Client: My target is the transcription elongation factor GreA from Candidatus Uhrbacteria, possibly just one domain of it, and I have a 63-residue minibinder.

Target sequence: MRVPIRRSEILNSTTKTSDDFLSSAALQRYKSELENLVKIKRPEAVKEVQRTAEMGDFSENAAYQMAKGRLRGINSRITSLEEKIKRAVIIKPGVAGKVSIGSIVTVEVGGRQKIFEILGSQESDPLRGKVSYLSPLGVLLIGAVEGDVVKVKTKGGEVEYKILAIE

Starting binder sequence: MSEREKEMERLLRRMKRMVESMTPEQQARYNETGNDLAAYIDDFDDEDAALILRFRRMMEAQQ

In silico complex, binder last:
């Protein structure tokens, strides 16, 4: 275990971890993959097992063994997806009008617009506007409402971010 | 407003004061990665470190 402190509460199987916090879009992608596997891929793989089993000597039939391997892999992926979906905690958009974890915030700075997505414990990507709620910028944005001006310090001085929209 | 929500607002105000007290160089450094301040916990004295970790716990318990 590389993660310290009260994180022992997070590491138990009944405790939510940062990997369990998903955007609505990520959760929908898992559900779509699961549906495809269950309704399309698994039935196709079962038919292939049956077809190859009818080709003769089972113990020496490489196609049959490969078909069973594929089916086993599909079943394993289904189980994994079901567990991920069951454990998922949706990062919800903030309450209307206030920045919170999961909010997409549009700001105006220097006459230009920037868009930030406020993340929980997920990996950040500052080049794409994805910042942690616990970064300095994220902390300053939490709780802000449309129309608020948030002052951010940069190497070039203090700049003002005006909140245009919160989604 | 519940006692938990009142505590969250107190922690958020303290967090904002701490961030606002940072130099521009500190804010720029931490904001370059977008990572949370807990990743830099060794940069903070015990009082500020405790605040960061308590705020983190409170915010994440509400998710």

How does the binder sit?

Consultant: It covers a largely hydrophobic patch. The binder's first helix lies against target Pro136, Val139, Leu140 and Ile142, its second runs past target Pro136 and Lys153, and its fourth covers target Tyr133 and Leu134. Binder Leu37 forms a backbone-to-backbone hydrogen bond with target Leu134. All structures and outcomes here are computed, with no experiment behind them.

Client: What does Phe55→His do in the binder's fourth helix?

Consultant: Phe55 rests against target Tyr133 and Leu134. The mutant ranks worse than the start. It cannot be placed on the target with confidence, so its contacts are unknown, but a smaller, more polar ring probably suits these greasy neighbors poorly.

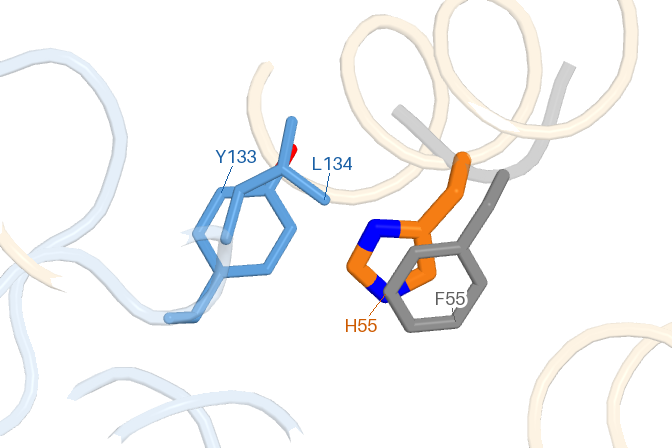
Phe55→His overlaid on the earlier pose beside target Tyr133 and Leu134, with the old side chain gray, the new one orange and target residues blue. Each close-up shows one of several predicted models, with close polar atoms joined by dashes; only those that persist from model to model count as bonds in the text.

Client: And Pro24→Gly/Tyr30→Ala, in the second helix?

Consultant: Pro24 leans on target Lys153, and Tyr30 on target Pro136. The pair is predicted to boost binding, and this becomes the working design. Gly24 only grazes target Lys153, Thr154 and Lys155, while Ala30 still reaches Pro136. Less bulk may let the helix settle more comfortably, though neither mutation can be credited separately.

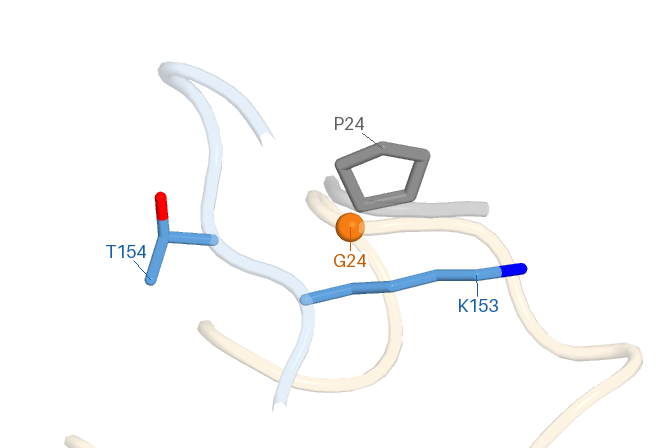
Pro24→Gly near target Lys153 and Thr154.

Client: How about Glu20→Tyr/Asp36→Glu?

Consultant: Glu20, in the first helix, hydrogen-bonds through its backbone to target Lys153. Asp36, in the central loop, hydrogen-bonds to target Ser121 and touches Leu134. The modelled interaction gets much weaker. The binder adopts another pose, where neither new residue holds a lasting contact, so I cannot say which is responsible.

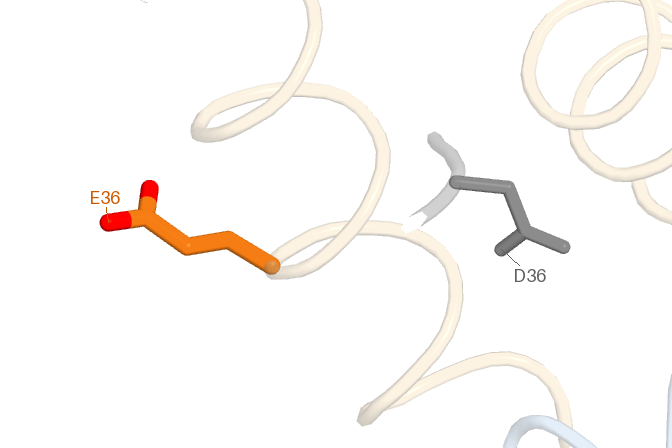
Asp36→Glu, with the old binder overlaid on the new pose and no target residue near enough to draw.

Client: What happens with Gln27→Tyr?

Consultant: Gln27, in the second helix, lies against target Pro136 and Lys153 and hydrogen-bonds to the lysine's backbone. This mutant ranks below the working design. Tyrosine touches both residues and Val152 too, but the hydrogen bond is gone, and binder Asn31 loses its hold on target Leu137. Extra surface apparently cannot replace well-placed polar contacts.

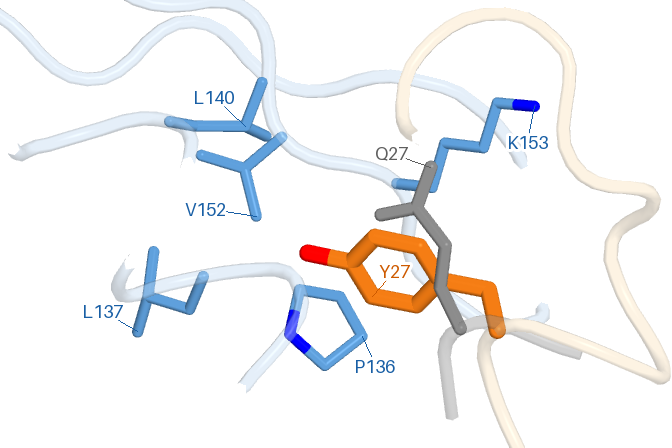
Gln27→Tyr among target Pro136, Leu137, Leu140, Val152 and Lys153.

Client: What about Lys16→Arg in the first helix?

Consultant: Lys16 lies across target Val139 and Leu140 and hydrogen-bonds to the backbone of Ile142. Predicted binding is essentially unchanged, so the working design keeps lysine. Arginine preserves the hydrogen bond without the packing, which suggests either long, basic side chain can serve.

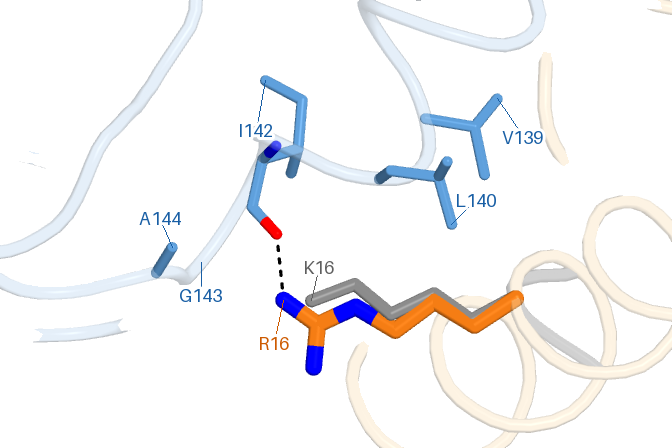
Lys16→Arg beside target Val139, Leu140 and Ile142.

Client: And Gln27→Glu/Asn31→Tyr?

Consultant: Gln27 has its bond to the target's Lys153 backbone, while Asn31, a turn along, touches target Pro136 and Leu137 and bonds to the Leu137 backbone. Together the mutations are expected to reduce affinity. Glu27 forms a salt bridge with Lys153, but Tyr31 merely brushes that lysine, and both backbone bonds vanish. Binder Ala28 also leaves target Lys155, though binder residues 20, 22 and 36 gain contacts. The likely cost is losing the amides, which can donate hydrogen bonds to backbone carbonyls as a charged glutamate cannot.

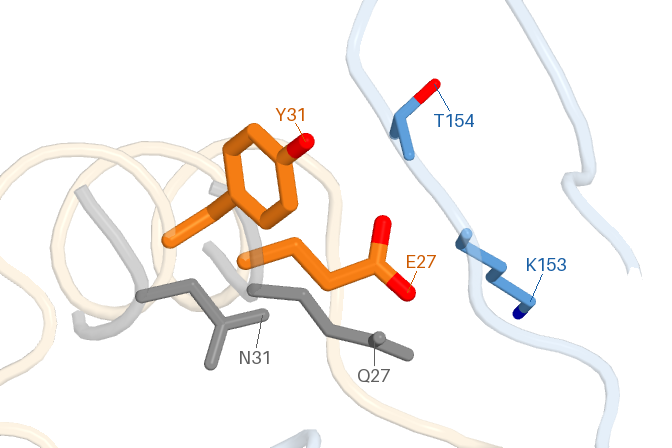
Asn31→Tyr and Gln27→Glu near target Lys153 and Thr154.

Client: How does Met15→Ile/Asn31→Val fare?

Consultant: Met15, in the first helix, sits against target Val139, and Asn31 holds target Pro136 and Leu137. The pair is predicted to impair binding. The pose changes, and neither new residue stays on the target. Valine lacks the hydrogen-bonding amide, and both replacements are beta-branched, which helices tend to disfavor, so either could contribute.

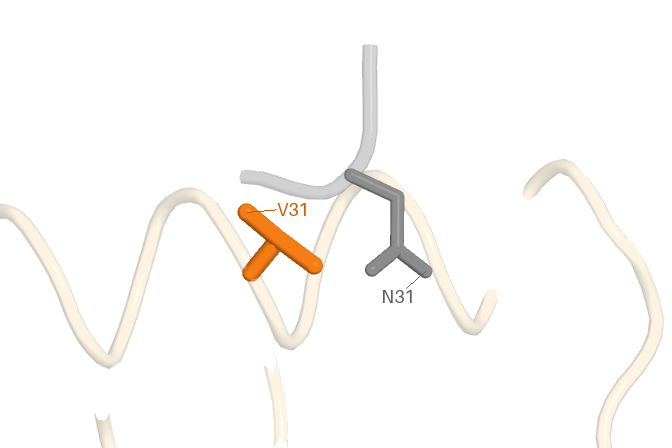
Asn31→Val, with the old binder overlaid on the new pose and no target residue in drawing range.

Client: What of Gly24→Ala/Gly34→Asn?

Consultant: Gly24 skims target Lys153 through Lys155, and Gly34, in the central loop, skims target Ser121, Ser124 and Pro126. The mutant ranks far worse. Ala24 now touches Lys153 and Thr154, and Asn34 hydrogen-bonds to Ser124, but binder Asp36 loses its bond to Ser121. The loop may need glycine's backbone freedom, although the two effects cannot be separated.

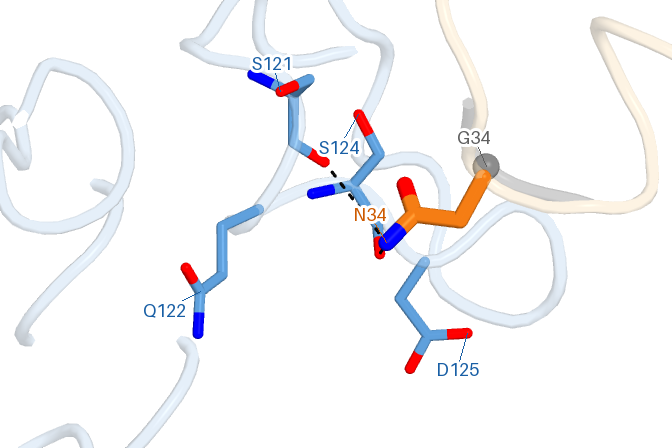
Gly34→Asn beside target Ser121, Gln122, Ser124 and Asp125.

Client: And Gly24→Tyr/Arg56→Asp?

Consultant: Gly24 has only those light contacts, and Arg56, in the fourth helix, lies against target Leu134. Here the modelled interaction gets weaker. Tyr24 reaches target Lys153, Gly157 and Glu158, binder Glu32 gains a salt bridge with target Lys155, and Asp56 hydrogen-bonds to Tyr133 while still touching Leu134. However, binder Phe55 and Glu60 lose contacts with Tyr133, and Leu37 loses its packing against Leu134. Loosening that region plausibly outweighs the gains.

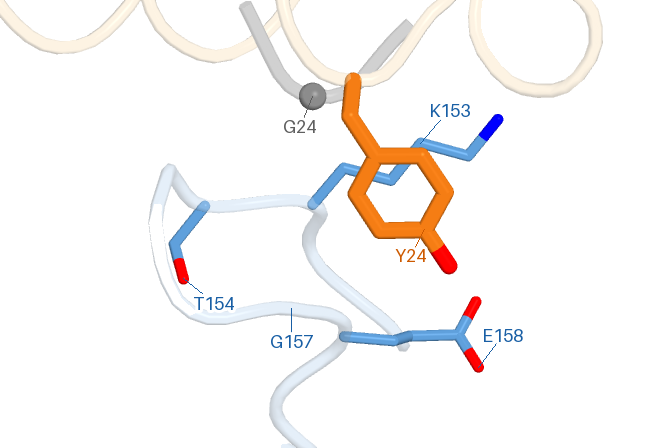
Gly24→Tyr near target Lys153, Thr154, Gly157 and Glu158.

Client: What does Glu20→Asp/Asp36→Met do?

Consultant: Glu20's backbone bonds to target Lys153, and Asp36 meets target Ser121 and Leu134. The mutant ranks about level with the working design and is not carried forward. Its pose differs, with Asp20 off the target and Met36 just grazing target Arg42. The contacts do not explain the tie, and it does not show that these mutations fit the original pose.

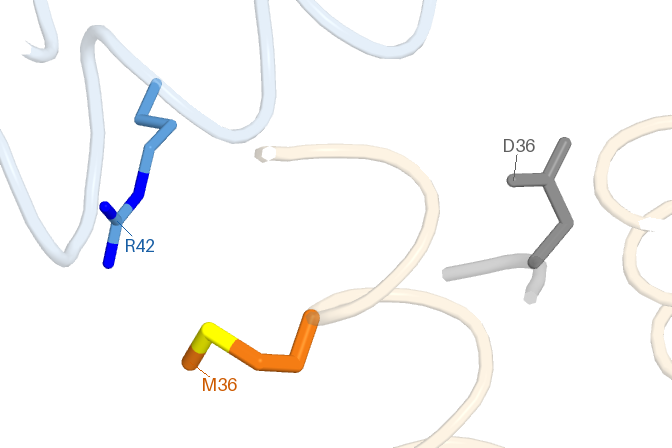
Asp36→Met near target Arg42, with the old binder overlaid on the new pose.

Client: How about Met15→Arg/Thr33→Ile?

Consultant: Met15 covers target Val139, while Thr33, ending the second helix, faintly touches target Pro126. This pair is predicted to diminish binding sharply. The binder docks differently, with neither new residue engaged. A charge against hydrophobic Val139 is a plausible cause, but Ile33 may share the blame.

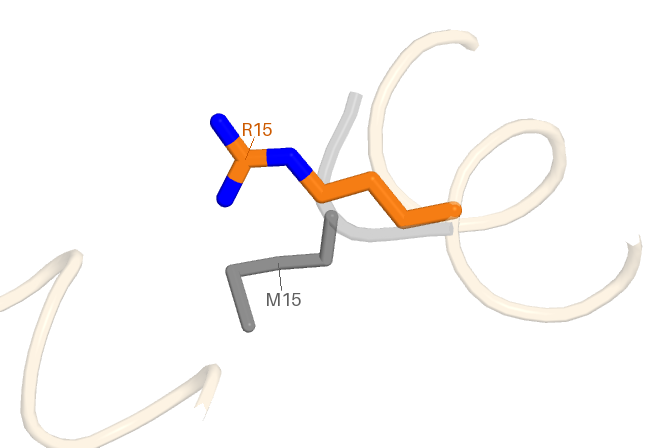
Met15→Arg, with the old binder overlaid on the new pose and no target residue close enough to show.

Client: And Glu32→Asp/Ile52→Tyr?

Consultant: Glu32, in the second helix, lightly touches target Pro126 and Lys155. Ile52, in the fourth, rests on target Leu134. Expected affinity falls greatly. Asp32 brushes only Pro126, and Tyr52 still meets Leu134. Despite gains at binder Met22 and Glu60, binder Leu37 loses its packing with Leu134, Asp36 with Ser121, and Ala28 with Lys155. The ring may crowd the Leu134 site, and the shorter acid may add to the loss.

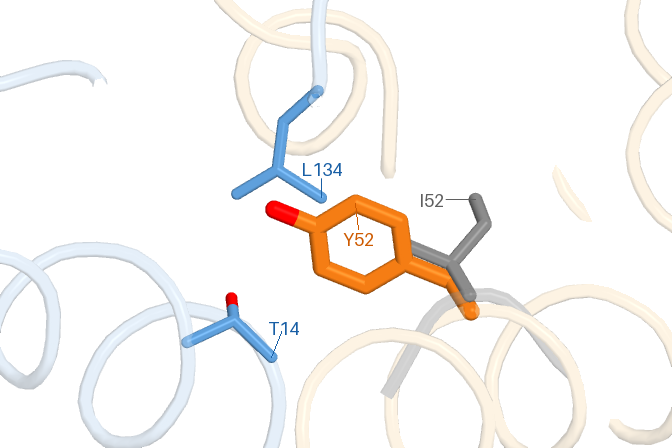
Ile52→Tyr near target Thr14 and Leu134.

Client: What about Glu32→Gln alone?

Consultant: Glu32 has just those glancing contacts with target Pro126 and Lys155. The mutant ranks worse. Glutamine grazes the same residues, so the contacts offer no explanation. Perhaps a negative charge with enough reach toward Lys155 helps.

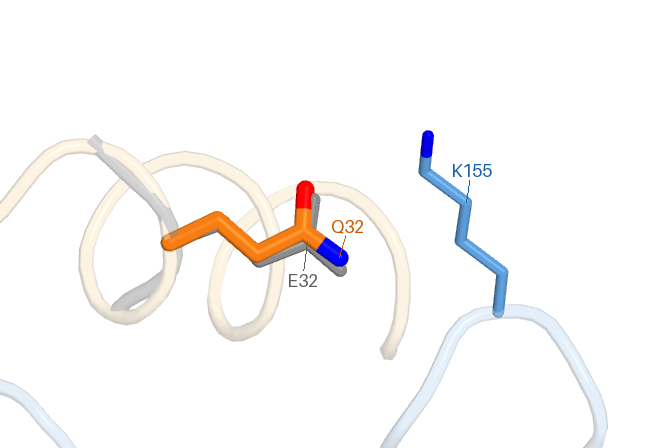
Glu32→Gln near target Lys155.

Client: And Ala39→Asp?

Consultant: Ala39, early in the third helix, makes no lasting contact with the target. The mutation is predicted to improve binding, and it joins the working design. Asp39 does not engage the target either, and binder Asp36 loses its packing against target Ser121 while keeping the hydrogen bond. That does not account for the gain. One possibility is that an acid near the helix's amino end stabilizes the binder's own fold.

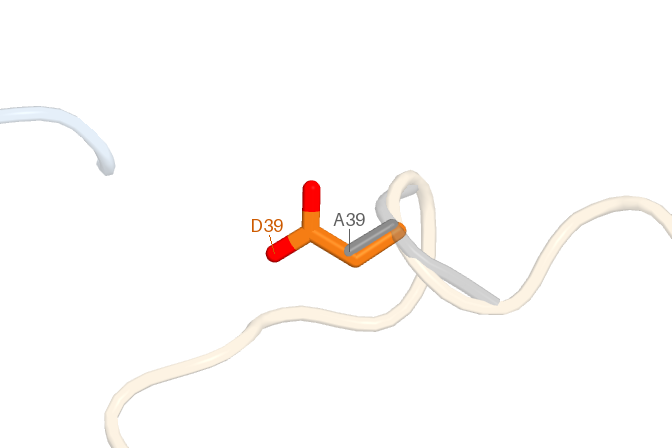
Ala39→Asp, with no target residue near enough to draw.

Client: What happens with Leu37→Val?

Consultant: Leu37 begins the third helix, touching target Leu134 and Pro136 and bonding backbone to backbone with Leu134. The modelled interaction is about as strong as before, and leucine stays. Valine keeps the backbone bond and touches Ser135 and Pro136. Binder Met59 leaves target Ile142 and Glu60 loses its bond to Tyr133, while binder residues 22, 36 and 56 gain contacts. These shifts seem to cancel.

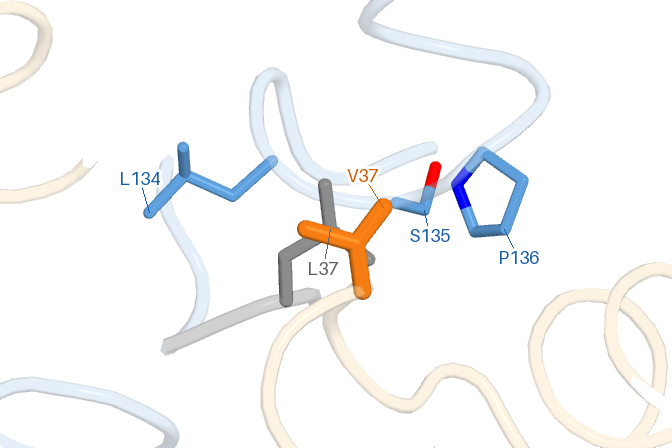
Leu37→Val beside target Leu134, Ser135 and Pro136.

Client: And Phe55→Met?

Consultant: Phe55 spans target Tyr133 and Leu134. This mutant ranks far below the working design. Methionine reaches only Leu134, binder Leu37 and Ile52 lose their packing there, and Glu60 loses its bond to Tyr133. Taken with the histidine result, this suggests the site needs a ring that is both large and nonpolar.

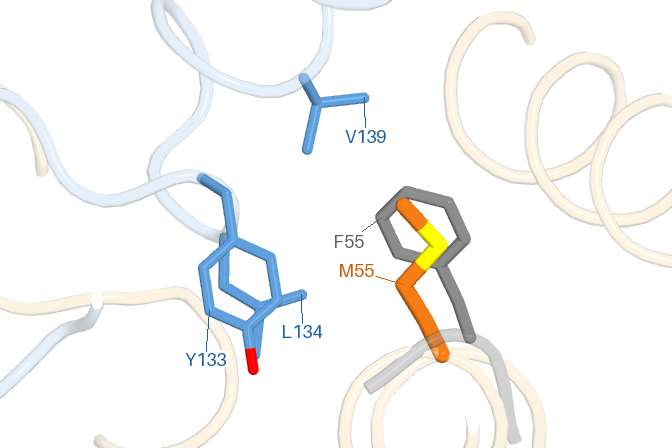
Phe55→Met near target Tyr133, Leu134 and Val139.

Client: Which design comes out best?

Consultant: The one carrying Pro24→Gly/Tyr30→Ala/Ala39→Asp. It ranks far better than the start, and its interface is predicted with confidence.

Final binder sequence: MSEREKEMERLLRRMKRMVESMTGEQQARANETGNDLADYIDDFDDEDAALILRFRRMMEAQQ

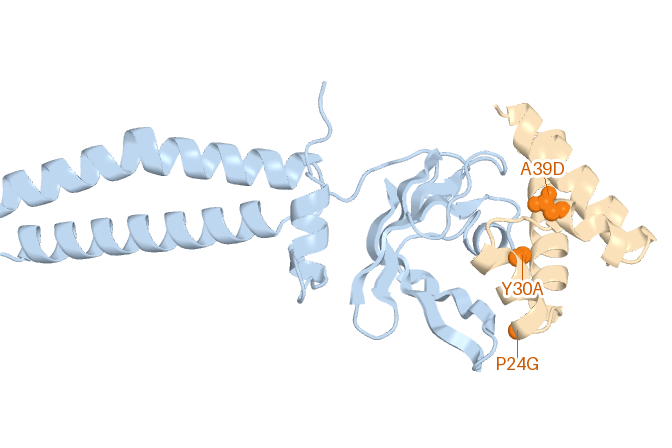
The final complex, with the target pale blue, the binder pale orange and side chains that differ from the start as orange spheres.

Client: So what does this target want from a binder?

Consultant: The predictions favor hydrophobic cover for target Tyr133 and Leu134, centered on binder Phe55 and supported by Ile52, Met59 and leucine or valine at 37. Binder Leu12, Met15 and Val19 provide nonpolar contact along the target's Pro136 to Ile142 stretch, though only Met15 is varied, and never alone.

They also favor hydrogen bonds to the target's backbone: amides at binder 27 and 31 for Lys153 and Leu137, lysine or arginine at 16 for Ile142, and the main chain of 37 for Leu134. Small residues at 24 and 30 do well as a pair, as do glutamate at 32 and aspartate at 39 individually.

They disfavor replacing Phe55 with histidine or methionine, putting tyrosine at 27 or neutralizing Glu32. Paired mutations also warn, less firmly, against charge at 15, bulk at 52 and replacing Asn31 or Gly34. Added contacts tend not to pay when they come at the expense of the backbone bonds or the packing around Leu134.